Target: antirestriction protein from Gammaproteobacteria (possibly one domain of it): MSITRKIVEGKSRTGILPRYIGNQFMHFEQMIYGYANHFVEGYQGGFWKFYSLSNEGFYMSLDSDKEFTFANPDNYFSESMDADTMSIIINLYVYNHLAFKYEHQNSVASARFTKLYLHLNDYATEHPNAATIFRAID
Starting nanobody, numbered sequentially along the chain, as is the target: QVQLVESGGGLVRTGGSLRLSCAASGSLSTLNIFKWYRQAPGLQREWIATIGTTGRTAYASSVEGRFTGSRENEETVYLYLNNLEPEDTAVYYCEVITGNSLPKYWGQGTQVTVSS

Backbone model:
């Protein structure tokens, strides 16, 4: 069964981050922006869409038609891609980081970020740019 | 903790086929993801396949169409290697992502050698 994506708009945007991310939602959001600033050439902010996934996943996606260069020197990755592909990679990076960060400090939060990572990872396997995503998060 | 054992490697001729197995044991969550990698001597590790929680798969372009990953259950996955070429010679590793945090667990690898 394919994983479907639904955009969260209007009043539904209020409260959606606490619902999926929990008490750390402000930190999560700031990390998304921080990771975009760090890894993405040509990123200058913008509006981020919220997507819920039919497998209970969630991710933030930059609302842009531009192509961006995502570069991570630590794994020698540098490629141009669309905003949605770049956004999925950033959410996976942030989920991974936060799961690790809370591992010994807040096991409930760590488990939540792990589950979000796994659900978004599953969506990524069906994504047209799956190979790019998986090379980037290696 | 989780232990991984890869098996099924060996020596085959160009054009041959192998099936690799990855068996996980220990404190493994039923919600998990397996990945396959390979590393040839002197080269960086290369991601080649992801097997999602429900058995959905994605592949690197270098192996797509020739390699097929499958999930038997929460503890065991396979990688079918077809139409092997000398460039596929490497140690093949599996990785599982499981549990409350993202500790990544690796096996010791299984050698695949493809001769002319």
């Amino acid at each position: 069964m394919s994983i479907t994506r639904k955009i969260v708009e209007g009043k539904s945007r209020t409260g959606i981050l606490p619902r999926y991310i929990g008490n750390q939602f402000m930190h999560f959001e700031q990390m998304i922006y921080g990771y975009a600033n760090h890894f993405v050439e040509g990123y200058q902010g913008g509006f981020w869409k919220f997507y819920s996934l039919s497998n209970e996943g969630f991710y933030m996606s930059l609302d842009s038609d531009k192509e961006f260069t995502f570069a991570n020197p630590d794994n020698y990755f540098s490629e141009s891609m669309d905003a949605d592909t770049m956004s999925i990679i950033i959410n996976l990076y942030v989920y991974n980081h936060l799961a690790f960060k809370y591992e010994h400090q807040n096991s409930v939060a760590s488990a939540r970020f792990t589950k979000l990572y796994l659900h978004l990872n599953d969506y990524a396997t069906e994504h047209p740019n799956a190979a790019t995503i998986f090379r980037a998060i290696d | 903790q989780v232990q991984l054992v890869e098996s099924g490697g060996g020596l085959v001729r160009t054009g041959g086929s192998l099936r690799l197995s990855c068996a996980a044991s220990g404190s493994l969550s039923t919600l998990n993801i397996f990945k396959w990698y390979r590393q040839a001597p002197g080269l960086q590790r290369e991601w080649i396949a992801t097997i999602g929680t429900t058995g959905r798969t994605a592949y690197a372009s270098s192996v797509e169409g020739r390699f097929t990953g499958s999930r038997e259950n929460e503890e065991t996955v396979y990688l079918y290697l077809n139409n092997l070429e000398p460039e596929d010679t490497a140690v093949y590793y599996c990785e599982v992502i499981t549990g409350n945090s993202l500790p990544k667990y690796w096996g010791q690898g299984t050698q695949v050698t493809v001769s002319s």

Every structure and every verdict on binding below comes from computation, not from laboratory measurement.

### Mutant 1: positions 52 and 102

Q: In the starting design, what happens when Gly52 to Lys in CDR2 is combined with Leu102 to Phe in CDR3?

A: The pair is predicted to be strongly damaging, so the starting design remains the running best. Lys52 does find a partner, forming a salt bridge with the target's Glu126, but Arg56 of the binder loses its own salt bridge to that residue. Phe102 keeps Leu102's neighbors (target Asn96, Ala99, Thr114 and Tyr117) and adds Tyr95. The whole binder shifts, perhaps because a long charged side chain replaces no side chain at all.

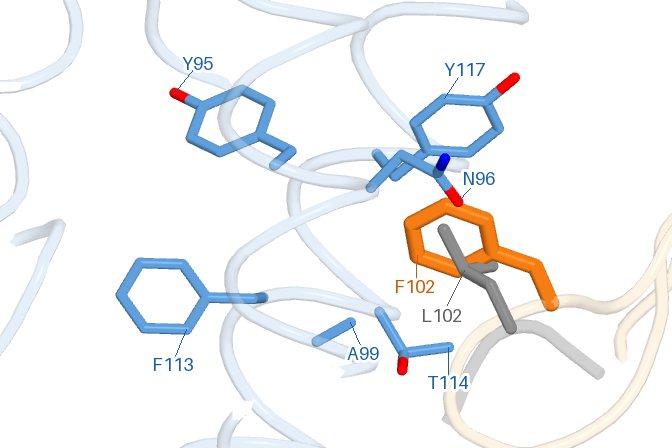
Leu102 to Phe, with the old side chain gray, the new one orange and target residues including Asn96, Ala99 and Tyr117 blue. Dashes in these pictures mark polar contacts in a single prediction; the text counts only contacts that most of the models share.

### Mutant 2: positions 56 and 57

Q: How does the starting design respond to two CDR2 substitutions, Arg56 to Val and Thr57 to Gln?

A: They are expected to hurt badly, and the starting design stays in place. Arg56 pairs its charge with the target's Glu126, hydrogen-bonds to the backbone of Met1 and touches Ile3. Val56 only rests against Thr125 and Glu126. Position 57 has little contact with Thr125 before or after. A likely reason is that valine has no charge to offer Glu126.

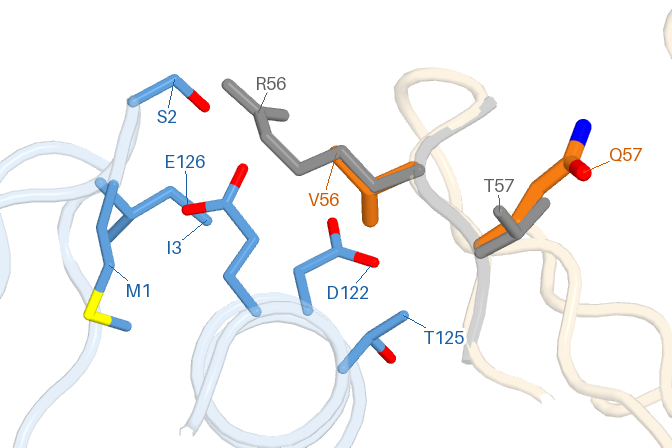
Arg56 to Val and Thr57 to Gln, near target residues Met1, Ile3, Thr125 and Glu126.

### Mutant 3: positions 56 and 102

Q: Can tyrosine serve at both Arg56 in CDR2 and Leu102 in CDR3 of the starting design?

A: This double substitution is predicted to be very harmful, and it is not carried forward. The model gives no reliable placement for the mutant, so its new contacts can't be read. What is at stake is clearer: Arg56's salt bridge with target Glu126, and Leu102's contacts with Asn96, Ala99, Thr114 and Tyr117. Tyrosine lacks arginine's positive charge, which may be part of the problem.

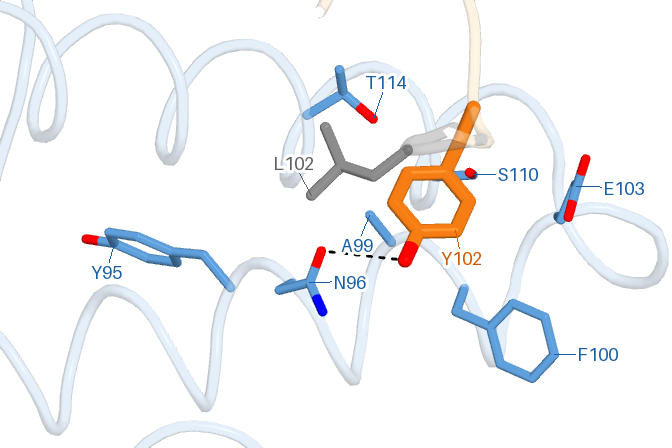
Leu102 to Tyr, near target residues Asn96, Ala99, Phe100 and Thr114.

### Mutant 4: positions 31, 58 and 100

Q: What do Leu31 to Ile (CDR1), Ala58 to Ile (CDR2) and Asn100 to Tyr (CDR3) do together in the starting design?

A: A large loss is predicted, making this trio damaging, and the starting design holds. Leu31 touches the target's Leu118, Ala58 sits against Thr125 and Phe134, and Asn100 has no lasting contact. The mutant's pose is too uncertain to show what replaces them. Ile58 is bulkier than alanine and may crowd its site, though nothing here separates the three effects.

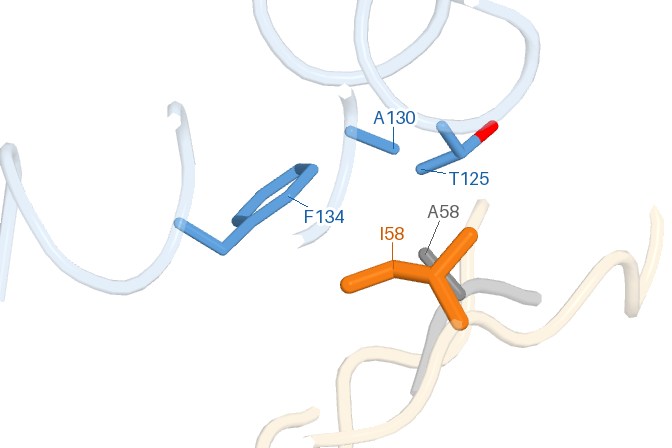
Ala58 to Ile, near target residues Thr125, Ala130 and Phe134.

### Mutant 5: positions 53, 59 and 102

Q: What if the starting design takes Thr53 to Ile and Tyr59 to Phe in CDR2, plus Leu102 to Phe in CDR3?

A: Together they are expected to hurt a great deal, so nothing changes in the running best. Thr53 bonds to the target's Asp122 through both its backbone and its side chain. Ile53 keeps only the backbone bond, while gaining contact with Leu118. Phe102 gives up Tyr117 for Phe100, and position 59 stays at the fringe near Ala131. Isoleucine's inability to hydrogen-bond through its side chain may contribute.

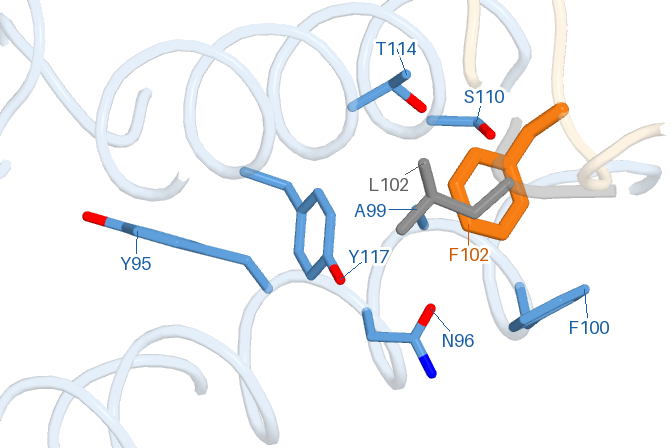
Leu102 to Phe, near target residues Asn96, Ala99, Phe100 and Tyr117.

### Mutant 6: positions 52, 97 and 102

Q: How does the starting design take Gly52 to Lys in CDR2 with Ile97 to Arg and Leu102 to Tyr in CDR3?

A: Badly: the set is predicted to be highly damaging and is dropped. Ile97 rests on the target's Tyr117 and Leu118, close to where Leu102 meets Tyr117, while Gly52 only grazes Asp122. No trustworthy pose emerges for the replacements. Arginine's charge probably suits the greasy contact with Leu118 poorly, but the three effects can't be untangled.

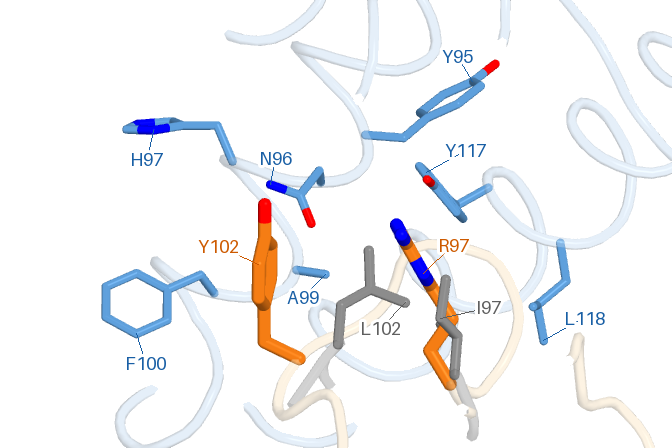
Leu102 to Tyr and Ile97 to Arg, laid onto the earlier design's pose, near target residues Asn96, Ala99, Tyr117 and Leu118.

### Mutant 7: positions 31 and 56

Q: What follows from Leu31 to Glu in CDR1 and Arg56 to Lys in CDR2 of the starting design?

A: This pair is predicted to be helpful and becomes the running best. Glu31 trades Leu31's contact with the target's Leu118 for a hydrogen bond to His119. Lys56 retains the salt bridge with Glu126, exchanging the bond to Met1's backbone for one to Ser2 and letting go of Ile3. Preserving a positive charge beside Glu126 plausibly helps, though neither substitution can claim the gain alone.

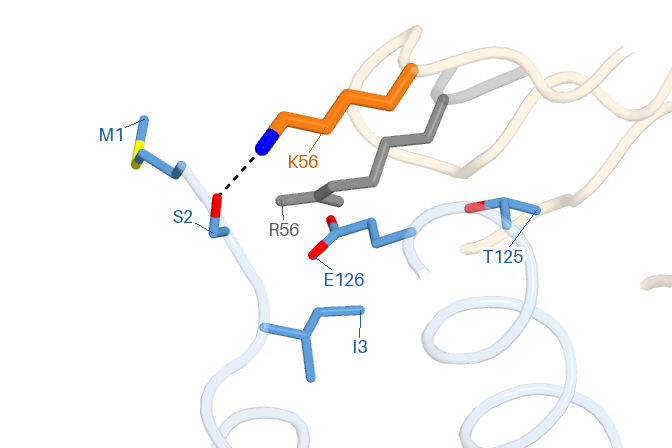
Arg56 to Lys, near target residues Met1, Ser2, Ile3 and Glu126.

### Mutant 8: positions 58 and 97

Q: Starting from Glu31 and Lys56, what do Ala58 to Trp in CDR2 and Ile97 to Asn in CDR3 bring?

A: They are expected to hurt severely, and mutant 7 remains the running best. Ala58 is a small residue against the target's Thr125 and Phe134; Ile97 covers Tyr117 and Leu118. The mutant's placement is unreliable, leaving its contacts unknown. Tryptophan's size at a spot held by alanine is one plausible difficulty, and asparagine's polarity near Leu118 another.

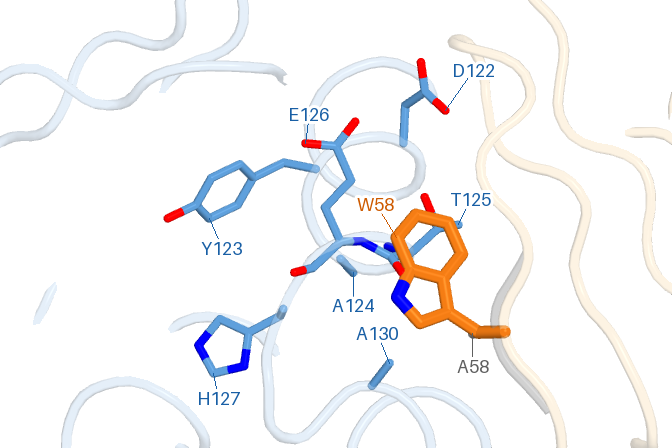
Ala58 to Trp, laid onto the earlier design's pose, near target residues Thr125, Glu126 and Ala130.

### Mutant 9: positions 54 and 56

Q: What happens when asparagine replaces both Thr54 and Lys56 in CDR2 of the running best?

A: The change is predicted to be advantageous, and both asparagines are carried forward. Asn54 now meets the target's Asp122, where Thr54 had only faint contacts. Asn56 loses the salt bridge with Glu126 but hydrogen-bonds to it. Elsewhere, the binder's Ile33 reaches Tyr117 and Tyr37 bonds to Asp138. These additions may offset the lost charge pairing, but the contacts don't settle which matters most.

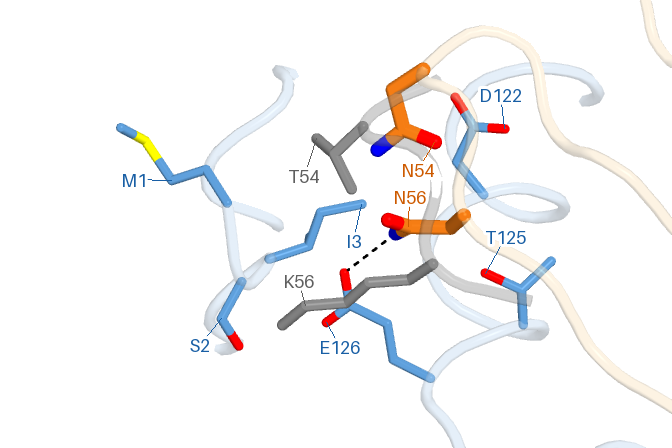
Lys56 to Asn and Thr54 to Asn, near target residues Met1, Asp122, Thr125 and Glu126.

### Mutant 10: positions 31 and 53

Q: Can the running best accept Glu31 to Trp in CDR1 and Thr53 to Tyr in CDR2?

A: Not according to the model, which expects these larger aromatic residues to hurt badly; mutant 9 stays. Glu31 has a salt bridge with the target's Lys115, and Trp31 replaces it with contacts to Leu118 and His119. Tyr53 loses both hydrogen bonds to Asp122 and gains one to His119. Losing Glu31's charge opposite Lys115 is a likely cost.

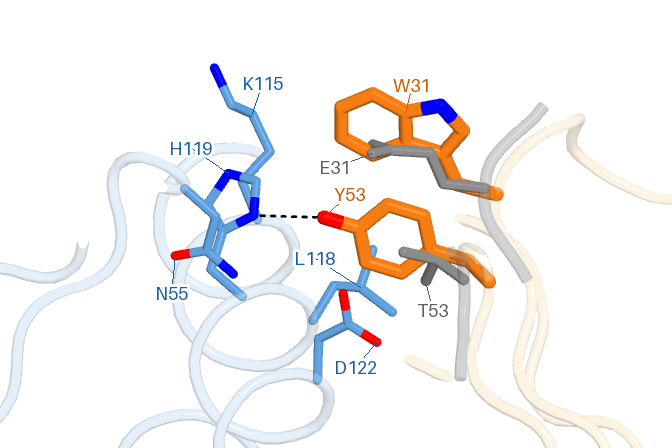
Thr53 to Tyr and Glu31 to Trp, near target residues Lys115, Leu118, His119 and Asp122.

### Mutant 11: positions 31 and 52

Q: What is the effect of Glu31 to Pro in CDR1 together with Gly52 to Lys in CDR2?

A: It is predicted to be harmful by a wide margin, and mutant 9 is kept. Pro31 leaves the target's Lys115 without its salt bridge and only brushes Leu118. Lys52 forms a new salt bridge with Glu126, yet the binder shifts, and Tyr37 lets go of Asp138. Proline's lack of charge may explain some of the loss; the new charge pair evidently doesn't make up for the rest.

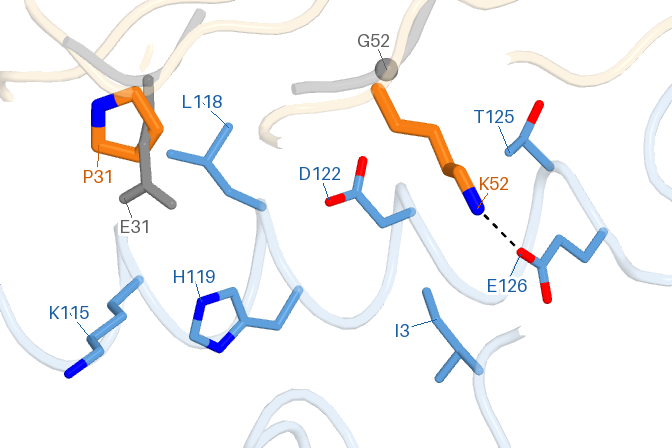
Gly52 to Lys and Glu31 to Pro, near target residues Lys115, Leu118, Asp122 and Glu126.

### Mutant 12: positions 101 and 102

Q: In CDR3 of the running best, what do Ser101 to Leu and Leu102 to Tyr do?

A: Together they are predicted to be damaging, a clear loss, and mutant 9 stands. Leu101 moves into much of Leu102's old territory on the target: Asn96, Ala99, Thr114 and Tyr117. It also gives up Ser101's hydrogen bond to Glu103. Tyr102 bonds to Asn96 and touches Phe100 and Glu103. One greasy residue thus partly stands in for another, but Glu31's salt bridge with Lys115 disappears, which may add to the cost.

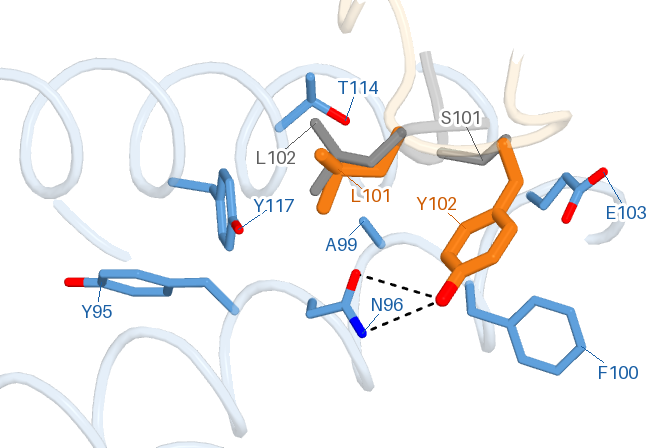
Ser101 to Leu and Leu102 to Tyr, near target residues Asn96, Ala99, Glu103 and Tyr117.

### Mutant 13: positions 57, 101 and 102

Q: How does the running best fare with Thr57 to Lys in CDR2, and Ser101 to Arg and Leu102 to Arg in CDR3?

A: Very poorly: the trio is expected to hurt strongly and is set aside. Arg102 touches only the target's Phe100, where Leu102 spans Asn96, Ala99, Thr114, Tyr117 and Leu118. Arg101 merely grazes Glu103, despite the opposite charge, and position 57 remains marginal. A charged side chain is probably a poor replacement for leucine on this largely nonpolar patch.

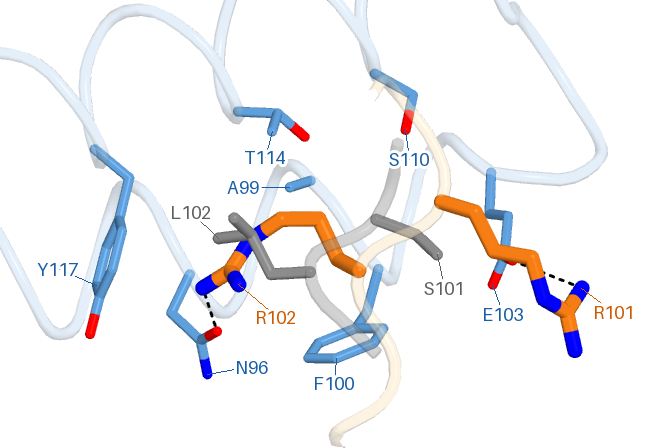
Ser101 to Arg and Leu102 to Arg, near target residues Asn96, Ala99, Phe100 and Glu103.

### Mutant 14: positions 28, 56 and 103

Q: What do Leu28 to Ile (CDR1), Asn56 to Lys (CDR2) and Pro103 to Arg (CDR3) do to the running best?

A: They are predicted to be helpful, and all three are carried forward in the new running best. Lys56 restores the salt bridge with the target's Glu126 and bonds to Met1's backbone. Arg103, replacing a proline without steady contact, forms a salt bridge with target Glu103. Position 28 touches nothing lasting. Two added charge pairs are a reasonable explanation, even though Asn54 loses its contact with Asp122.

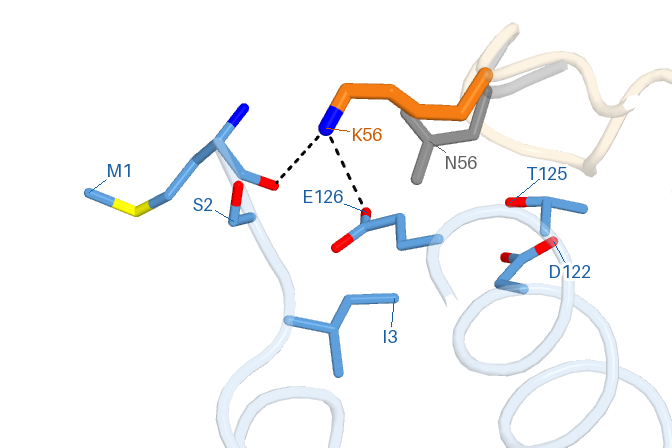
Asn56 to Lys, near target residues Met1, Ser2, Thr125 and Glu126.

### Mutant 15: positions 101 and 103

Q: What if Ser101 to Asp and Arg103 to Gly are made together in CDR3?

A: The pair is predicted to be tolerated, with essentially no change, and mutant 14 remains the running best. That is surprising from the contacts. Asp101 puts a negative charge near the target's Glu103 and gives up Ser101's hydrogen bond to Ser110, while Gly103 abandons the salt bridge with Glu103. The contacts don't show what compensates.

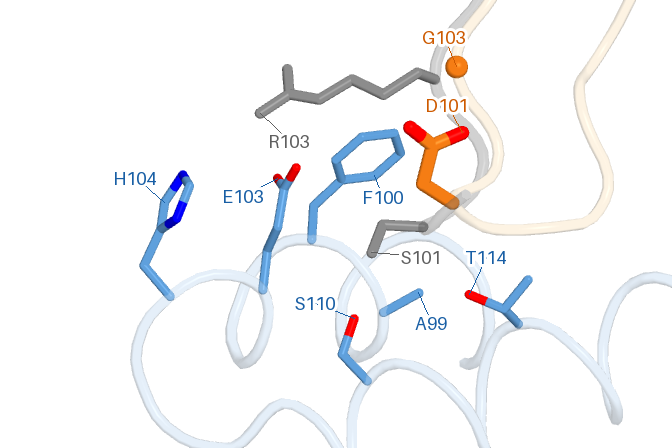
Ser101 to Asp and Arg103 to Gly, near target residues Phe100, Glu103 and Ser110.

### Mutant 16: positions 35 and 102

Q: How does the running best respond to Lys35 to Gln in CDR1 and Leu102 to Phe in CDR3?

A: A severe penalty is predicted, so the pair counts as harmful and mutant 14 stays. Phe102 keeps most of Leu102's contacts on the target, losing Leu118 but adding a backbone hydrogen bond to Thr114. Residue 35 has only light contact near Phe134 in either form. Ile33 also loses Tyr117, and Thr53 loses Leu118. These modest differences don't fully explain so large a drop.

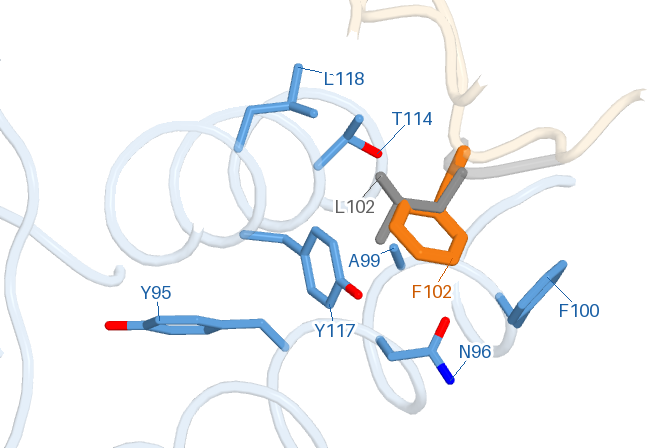
Leu102 to Phe, near target residues Asn96, Ala99, Tyr117 and Leu118.

### Mutant 17: positions 56 and 102

Q: What do Lys56 to Thr in CDR2 and Leu102 to Glu in CDR3 do together?

A: They are expected to hurt greatly, and the running best is unchanged. Thr56 bonds to the target's Thr125 but can't maintain the salt bridge with Glu126. Glu102 gives up Leu102's broad nonpolar contacts and ends up barely near Glu103. Bringing a negative charge toward another negative charge is an unpromising exchange, though the loss at position 56 may matter too.

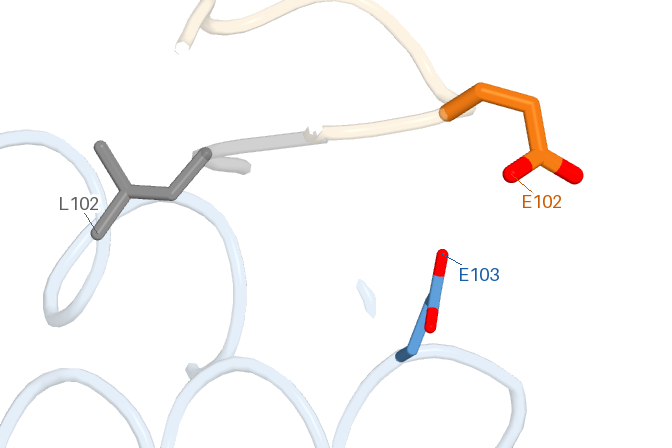
Leu102 to Glu, with the old binder laid onto the new pose, near target residue Glu103.

### Mutant 18: positions 52, 101 and 102

Q: What is the result of Gly52 to Lys in CDR2 with Ser101 to Asn and Leu102 to His in CDR3?

A: This trio is predicted to be damaging, a clear setback, and mutant 14 is retained. His102 touches most of Leu102's neighbors and hydrogen-bonds to the target's Asn96 and Thr114. Lys52 again pairs with Glu126. Even so, the binder shifts, Asn101 scarcely meets Glu103, and Glu31 loses its salt bridge with Lys115. That lost charge pair may outweigh the new bonds.

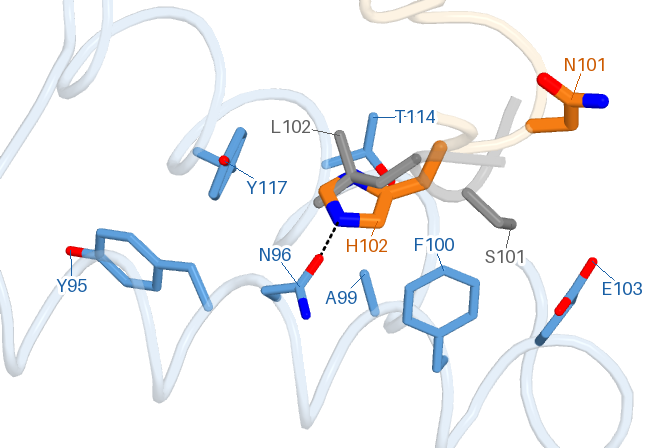
Leu102 to His and Ser101 to Asn, near target residues Asn96, Ala99, Glu103 and Thr114.

### The overall best

Mutant 14 finishes as the overall best, predicted to bind far better than the starting design. It differs by Leu28 to Ile, Leu31 to Glu, Thr54 to Asn, Arg56 to Lys and Pro103 to Arg.

Final design: QVQLVESGGGLVRTGGSLRLSCAASGSISTENIFKWYRQAPGLQREWIATIGTNGKTAYASSVEGRFTGSRENEETVYLYLNNLEPEDTAVYYCEVITGNSLRKYWGQGTQVTVSS

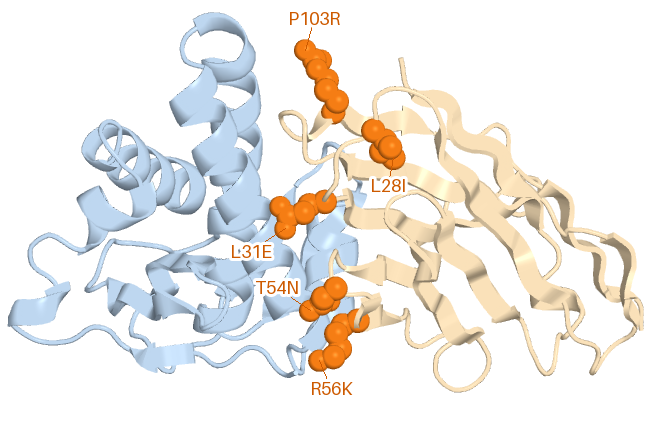
The whole final complex, with the target pale blue, the binder pale orange and the side chains that differ from the start shown as orange spheres.

### What this target wants from a binder

The predictions favor a nonpolar CDR3 anchor, ringed by well-placed charges. Leu102 is that anchor, lying across the target's Asn96, Ala99, Phe100, Thr114, Tyr117 and Leu118. Every mutant that replaces it, whether with Phe, Tyr, His, Arg or Glu, is predicted to be worse, though always alongside other substitutions.

Position 56 needs a polar side chain that can engage Glu126. Lysine appears in the overall best, and asparagine also features in an improvement; valine, tyrosine and threonine appear only in losing combinations. At position 31, glutamate can pair with Lys115, while isoleucine, tryptophan and proline fare poorly in company. Arg103 offers a charge partner for target Glu103, but its value is uncertain because glycine is tolerated there alongside Asp101.

Thr53 is worth keeping for its two hydrogen bonds to Asp122, and small Ala58 for its fit against Thr125 and Phe134. Bulkier replacements at either position coincide with large predicted losses. Gly52 also looks best left alone: lysine there can reach Glu126, yet every mutant carrying it is expected to be worse. A new salt bridge, then, is no guarantee of a predicted gain if the rest of the interface has to move.